A nanobody against a Rhodococcus ANTAR domain

The binder covers a largely helical surface of an ANTAR domain-containing protein from Rhodococcus. Exposed hydrophobic side chains lie there beside several aspartates and a short loop. All structures and changes in binding described here come from a computational model, and none has been observed experimentally.

Target: MTIEAHRDTRATRHLSALDAAIQILITARGSSYSADQAFDELLDSSMRHQVDVGDLAEALADLADGMHPDADDHRRARDVATREWGALLPGDTG

Starting nanobody: QVQLQESGGGLVQAGGSLRLSCAASGHTSGIYAMGWFRQAPGKEREFVGAILRTTGSTSYADSVKDRFTISRDNAKNTVYLEMNNLKPEDTAVYYCAAGDWSSGGIFTVEGYAYWGQGTQVTVSS

Structure prediction before any mutation:
Amino acid sequence: MTIEAHRDTRATRHLSALDAAIQILITARGSSYSADQAFDELLDSSMRHQVDVGDLAEALADLADGMHPDADDHRRARDVATREWGALLPGDTG
Amino acid sequence: QVQLQESGGGLVQAGGSLRLSCAASGHTSGIYAMGWFRQAPGKEREFVGAILRTTGSTSYADSVKDRFTISRDNAKNTVYLEMNNLKPEDTAVYYCAAGDWSSGGIFTVEGYAYWGQGTQVTVSS
Repeated sequence: MTIEAHRDTRATRHLSALDAAIQILITARGSSYSADQAFDELLDSSMRHQVDVGDLAEALADLADGMHPDADDHRRARDVATREWGALLPGDTG
Repeated sequence: QVQLQESGGGLVQAGGSLRLSCAASGHTSGIYAMGWFRQAPGKEREFVGAILRTTGSTSYADSVKDRFTISRDNAKNTVYLEMNNLKPEDTAVYYCAAGDWSSGGIFTVEGYAYWGQGTQVTVSS
């Protein structure tokens, strides 16, 4: 697999995750919240925590799906997403 | 389809200041962040700082905080790296990078789709 093919696969995953994260934020924050506002929220969170926005978007999508993996990959992004959006999303609580 | 051109590098005495410029041209409408990276001989390219295109928010590596400032001129599609109180350890080739939303990164080399050619900064003691 070439470097360019690896980049294309990663870019496709990030595009899908970014679209999902934007939709999650729009849904959670209500009808007046735009896609541009959601993207800016993701970017601001990325800058405040120094976590790449693609990784953060994937973590938010996982959080919204109720996924809580113990794996170490992207652990910081998952911790940030939980802190930033854990209370916003419908929880797993009984 | 974005091209980046750095300028402003050179030789400077320790304690001195230098200002780098990065001019972007081409299809820049999709760019959400501009970043500065540097690479010293024998080392990997490392993050220096970044600025968001829309909000102007900045973030910096710990090693350069309080000494380096990133600013932008959106009318000229140009970002600047103002480097103050330079140290010999800052000697490196400095690269400008641009991230479109398909790349998804701000802080890593892998997160940036477009790169300039680099400009040499040498800080003598």

Numbering is sequential along each chain and follows no antibody scheme. At the start, the binder's CDR2 lies against the target's Leu43, Met47 and Gln50, while CDR3 reaches from the helix bearing His14 to the loop around Asp52. Each round makes one or two swaps in the binder and is compared with the current lead, initially the starting nanobody.

Round 1. Ile106→Ser and Phe107→Leu alter neighbors in CDR3. Both original residues touch the target's Met47 and make backbone hydrogen bonds to Asp52, and Phe107 also meets Ser46, Gln50 and Val51. The variant comes out behind in the prediction and cannot be placed reliably. Lost hydrophobic bulk is a plausible cause, though neither swap can be blamed individually.

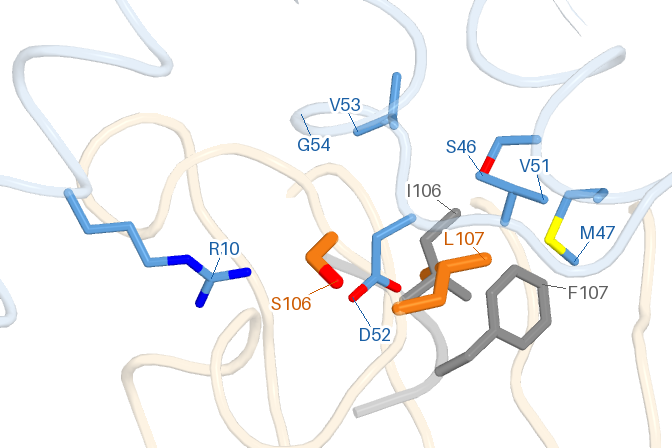
Ile106→Ser and Phe107→Leu, overlaid on the earlier pose near the target's Met47 and Asp52, with old side chains gray, new ones orange and target residues blue. Dashes in these pictures mark polar contacts in a single prediction; the text goes by what most predictions agree on, which may be fewer bonds.

Round 2. Thr58→Val replaces a hydroxyl with a methyl at a CDR2 position that only grazes the target's Met47. Predicted binding is essentially unchanged, and threonine stays. Valine makes the same glancing contact, suggesting that this side chain contributes little.

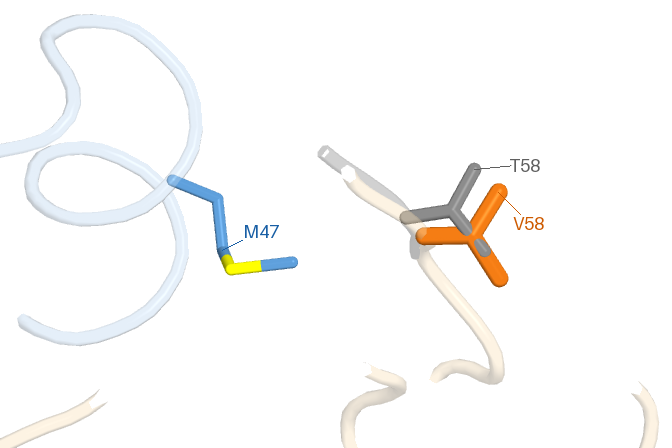
Thr58→Val beside the target's Met47.

Round 3. Ala50→Tyr enlarges a CDR2 residue that just brushes the target's Met47, while Phe107→Thr removes the ring lying against Ser46, Met47, Gln50 and Val51. By the model, this design is far less likely to bind. No dependable pose emerges. Crowding at position 50, lost packing at 107, or both could be responsible.

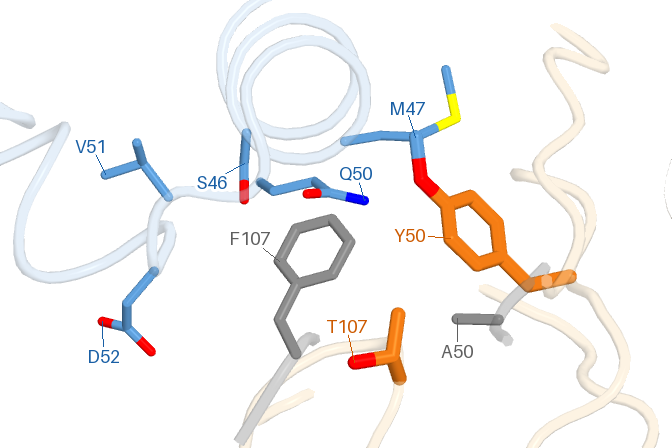
Ala50→Tyr and Phe107→Thr near the target's Met47, Gln50 and Val51.

Round 4. Gly104→Phe adds a ring where CDR3 forms backbone-to-backbone hydrogen bonds with the target's Val53 and Gly54. The prediction puts it about level with the current lead, which is kept. Phenylalanine rests against His14, Leu15, Leu18 and Val53, so there is room here, but the new packing may only compensate for the backbone bonds it replaces.

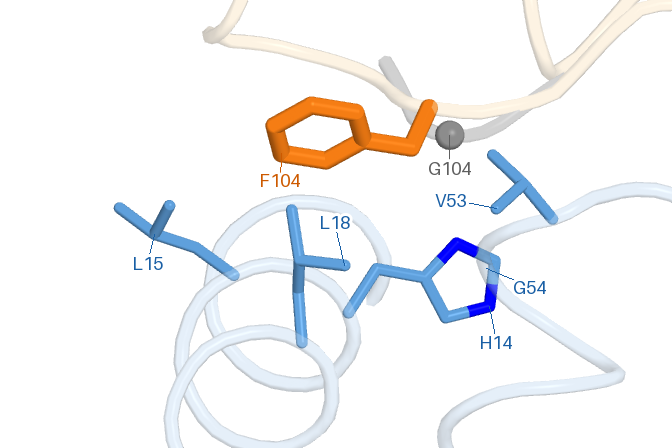
Gly104→Phe among the target's His14, Leu15, Leu18 and Val53.

Round 5. Leu52→Thr shortens a CDR2 side chain touching the target's Leu43 and Met47, and Gly104→Asn changes the glycine bonded to Val53 and Gly54. The pair comes out ahead in the prediction, and both swaps enter the current lead. Thr52 keeps leucine's partners, Asn104 only skims Arg10, His14, Asp52 and Gly54, and the binder's Ile106 loses its backbone bond to Asp52. These contacts do not explain the gain, and neither swap can take sole credit.

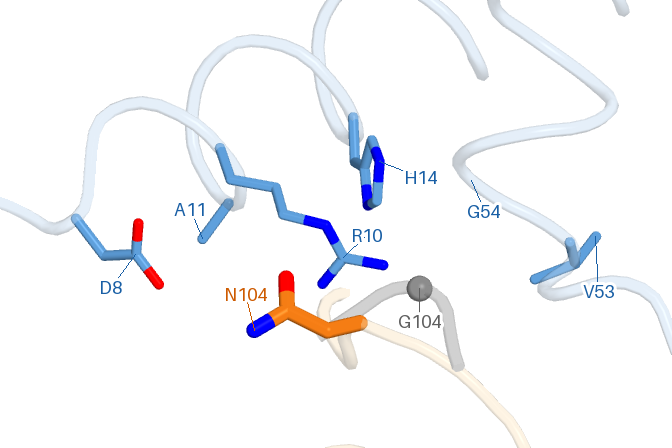
Gly104→Asn near the target's Arg10, His14, Val53 and Gly54.

Round 6. Ser59→Val changes a CDR2 residue that sits against the target's Met47 and hydrogen-bonds to Gln50. The result falls far behind in the prediction, with no trustworthy placement. Valine lacks the hydroxyl and adds a branch, so the position may need serine's hydrogen bond, its small size, or both.

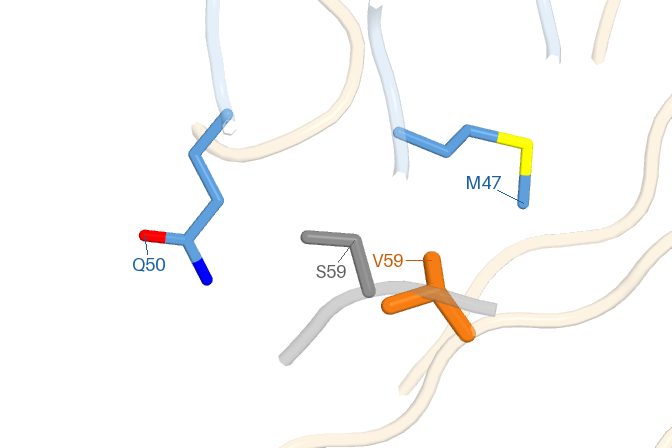
Ser59→Val beside the target's Met47 and Gln50.

Round 7. Ser59→Asp puts a charge at the same contact with the target's Met47 and Gln50. This variant is much less likely to bind, by the model, and its pose is uncertain. Polarity alone seems insufficient: aspartate is larger, cannot donate a hydrogen bond as serine does, and would be costly to bury against methionine.

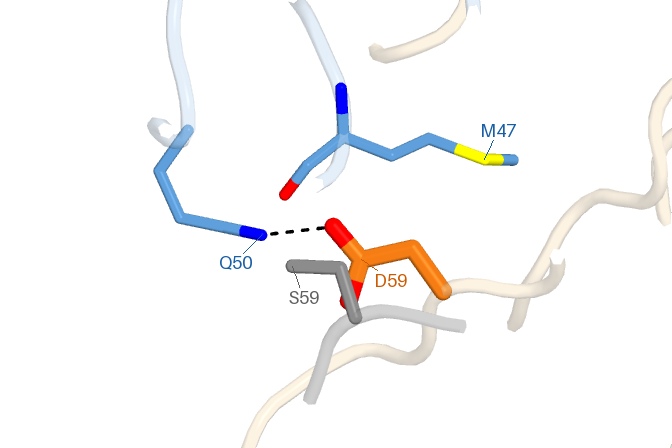
Ser59→Asp next to the target's Met47 and Gln50.

Round 8. Ile106→Phe enlarges a CDR3 side chain now resting on the target's Leu43 and Met47. The model rates it more likely to bind, and it becomes the current lead. The ring keeps both partners, and the binder's Asn104 gains a backbone bond with Gly54. A broad aromatic face probably covers this hydrophobic patch better and may steady the loop.

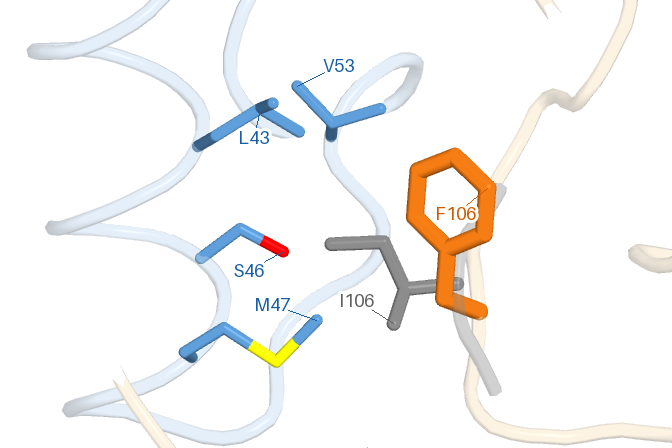
Ile106→Phe with the target's Leu43, Met47 and Val53.

Round 9. Trp101→Arg replaces a CDR3 ring that, in the current lead, touches the target's Leu15. Arginine comes out ahead in the prediction and is carried forward. It forms a salt bridge with Asp36 and lies along Phe39. The binder's Phe106 now also reaches Phe39 and Val53, and its Tyr32 meets Asp40. The gain could reflect charge pairing, a better fit once the bulky ring is gone, or both.

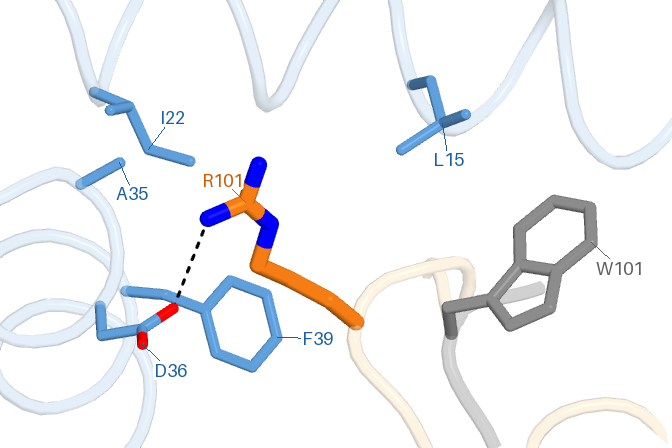
Trp101→Arg near the target's Leu15, Asp36 and Phe39.

Round 10. Phe106→Met puts a flexible chain in place of the ring spanning the target's Phe39, Leu43, Met47 and Val53. By the model, binding becomes less likely. Methionine holds only Leu43 and Met47. The binder's Ser57 picks up Met47, but Tyr32 loses Asp36 and Asp40, and Asn104 loses a backbone bond with Val53. Hydrophobicity apparently needs the ring's breadth to span this patch.

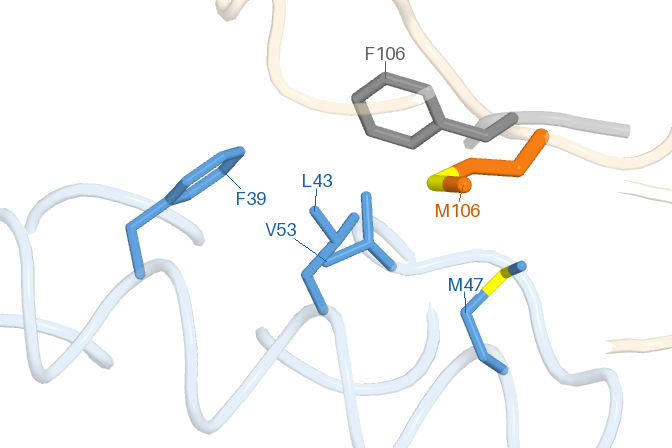
Phe106→Met against the target's Phe39, Leu43, Met47 and Val53.

Round 11. Ser57→Trp changes a CDR2 residue hydrogen-bonded to the target's Asp44. The prediction places it behind the current lead. Tryptophan leans on Asp44 and Arg48, and the binder's Thr52 takes up a bond to Asp44, but Phe106 slips off Val53. Bulk at this polar edge may disturb the central packing.

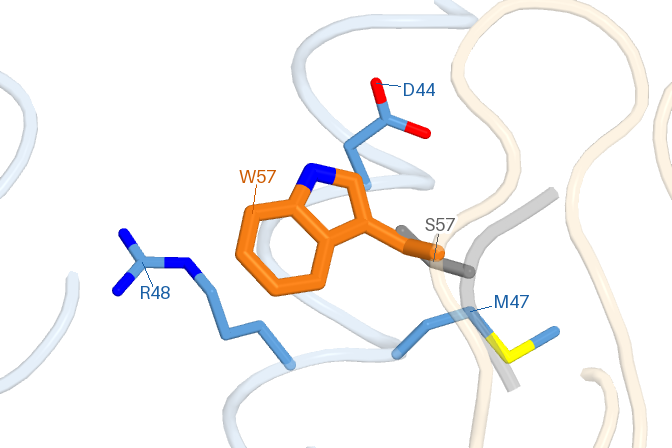
Ser57→Trp near the target's Asp44 and Arg48.

Round 12. Arg101→Phe replaces the side chain that pairs with the target's Asp36 and touches Phe39. The design comes out far behind in the prediction. Phenylalanine turns to Leu15, as tryptophan did. Although the binder's Asn104 gains a bond to Arg10, Tyr32 loses Asp36 and Asp40, and Thr55 loses Asp44. An aromatic ring here seems to draw the binder away from the target's acidic residues.

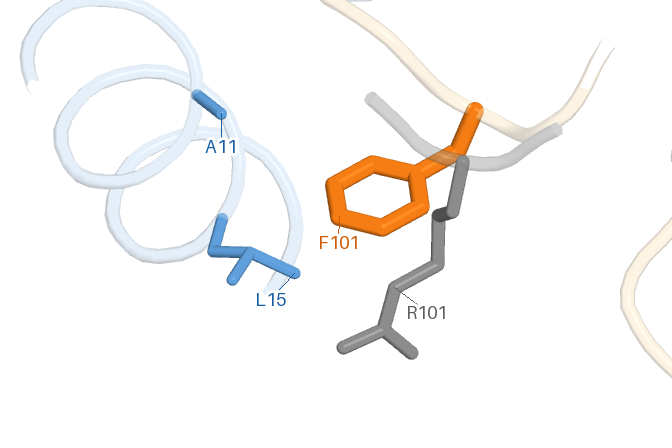
Arg101→Phe near the target's Ala11 and Leu15, with the old binder overlaid on the new pose.

Round 13. Phe107→Tyr adds a hydroxyl to the ring nestled against the target's Met47, Gln50, Val51 and Asp52. That makes the design far less likely to bind, by the model. Tyrosine retains only Gln50, and the binder's Tyr32, Asn104 and Phe106 also lose contacts. The site probably fits phenylalanine too closely to accommodate a polar tip.

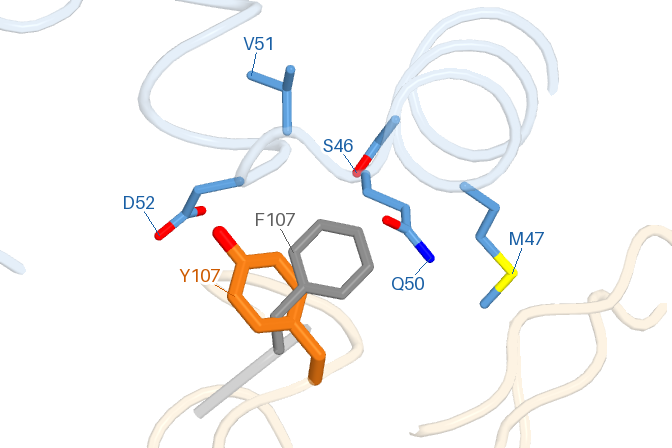
Phe107→Tyr among the target's Met47, Gln50, Val51 and Asp52.

Round 14. Phe107→Glu substitutes an acid for the same ring at the target's Met47 and the Gln50 to Asp52 loop. In the prediction it trails by a wide margin, and no convincing complex forms. Glutamate presumably forfeits the aromatic packing while bringing negative charge close to Asp52.

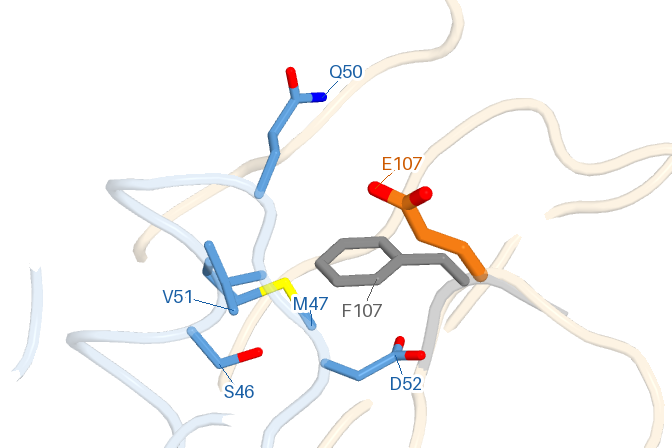
Phe107→Glu, overlaid on the earlier pose near the target's Met47 and Asp52.

Round 15. Ser57→Tyr and Ser59→Leu replace the CDR2 serines that bond to the target's Asp44 and Gln50, respectively, with the latter serine also touching Met47. The model finds binding much less likely and gives no reliable pose. The effects cannot be separated, but the result agrees with earlier losses from enlarging either serine.

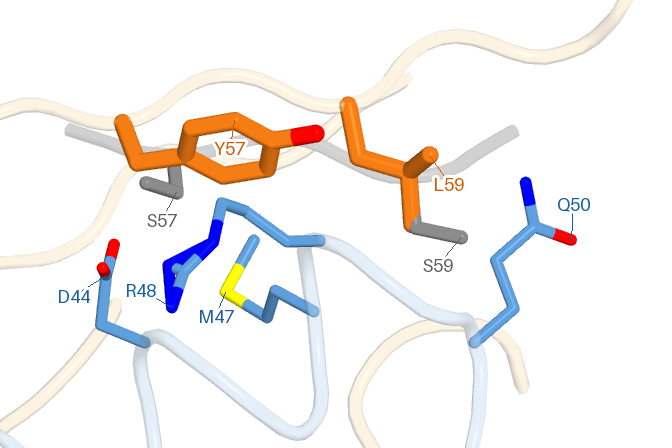
Ser57→Tyr and Ser59→Leu near the target's Asp44, Met47 and Gln50.

Round 16. Tyr32→Ala removes a CDR1 ring that hydrogen-bonds to the target's Asp36 and contacts Phe39 and Asp40. Alanine comes out ahead in the prediction and joins the current lead. It only brushes Phe39, Asp40 and Leu43, but the binder's Arg101 now lies against Asp36 and adds a salt bridge to Asp40. Tyrosine may have occupied space that its neighbors use better.

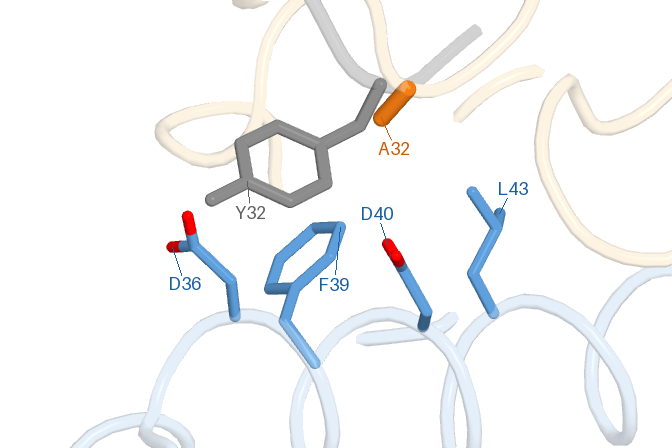
Tyr32→Ala near the target's Asp36, Phe39, Asp40 and Leu43.

Round 17. Arg101→Pro removes the side chain that touches the target's Phe39 and forms salt bridges with Asp36 and Asp40. The two designs are roughly tied in the prediction, so arginine stays. Proline keeps Phe39. The binder's Ala32, Thr55 and Ser57 gain packing contacts, while Ala50, Thr54 and Phe106 each lose an interaction. With Ala32 present, the salt bridges appear dispensable, and avoiding an aromatic ring may matter more than supplying charge.

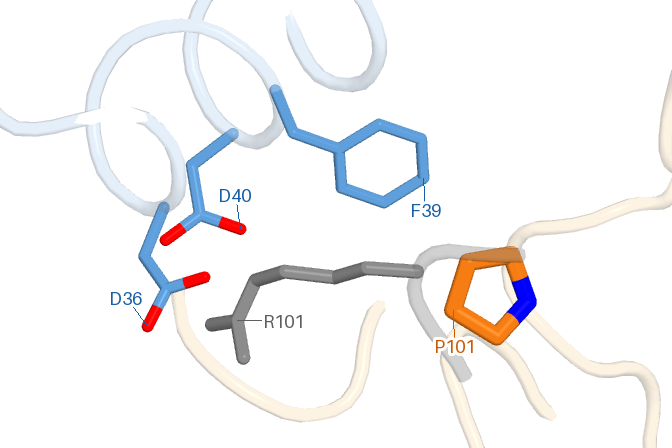
Arg101→Pro beside the target's Asp36, Phe39 and Asp40.

The best design is the one from round 16, carrying Tyr32→Ala, Leu52→Thr, Trp101→Arg, Gly104→Asn and Ile106→Phe. By the model, it is far more likely to bind than the starting nanobody, and its interface is confidently predicted.

Final nanobody: QVQLQESGGGLVQAGGSLRLSCAASGHTSGIAAMGWFRQAPGKEREFVGAITRTTGSTSYADSVKDRFTISRDNAKNTVYLEMNNLKPEDTAVYYCAAGDRSSNGFFTVEGYAYWGQGTQVTVSS

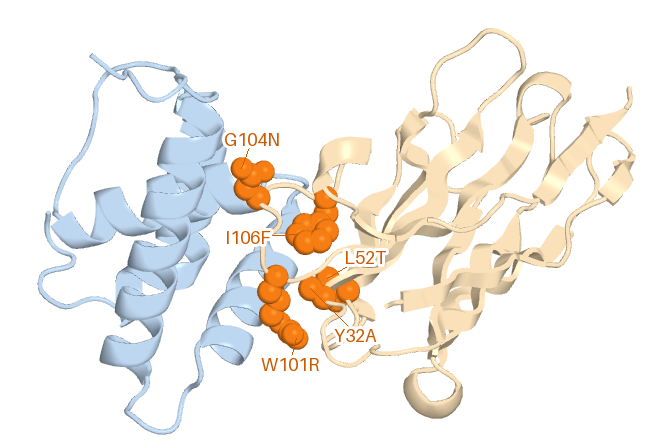
The final complex, with the target pale blue, the binder pale orange and side chains that differ from the start as orange spheres.

The predictions favor two binder phenylalanines around the target's Met47: Phe106 across Phe39, Leu43 and Val53, and Phe107 against the Gln50 to Asp52 loop. Aliphatic chains do less well at 106, and even tyrosine fares badly at 107.

Around that core, they favor small residues in CDR2. The binder's Ala50 and Thr52 rest on the target's Met47, Thr54 bonds to Asp40, Thr55 and Ser57 bond to Asp44, and Ser59 and the Tyr60 backbone hold Gln50. The binder's Asn104 bonds to His14 and Gly54, though its separate benefit is untested.

Near the target's Asp36, Phe39 and Asp40, the model prefers alanine to tyrosine at binder position 32 and accepts arginine or proline at 101. The predictions argue against aromatic rings at 57 and 101, larger or charged replacements for Ser59, and polar groups at 107.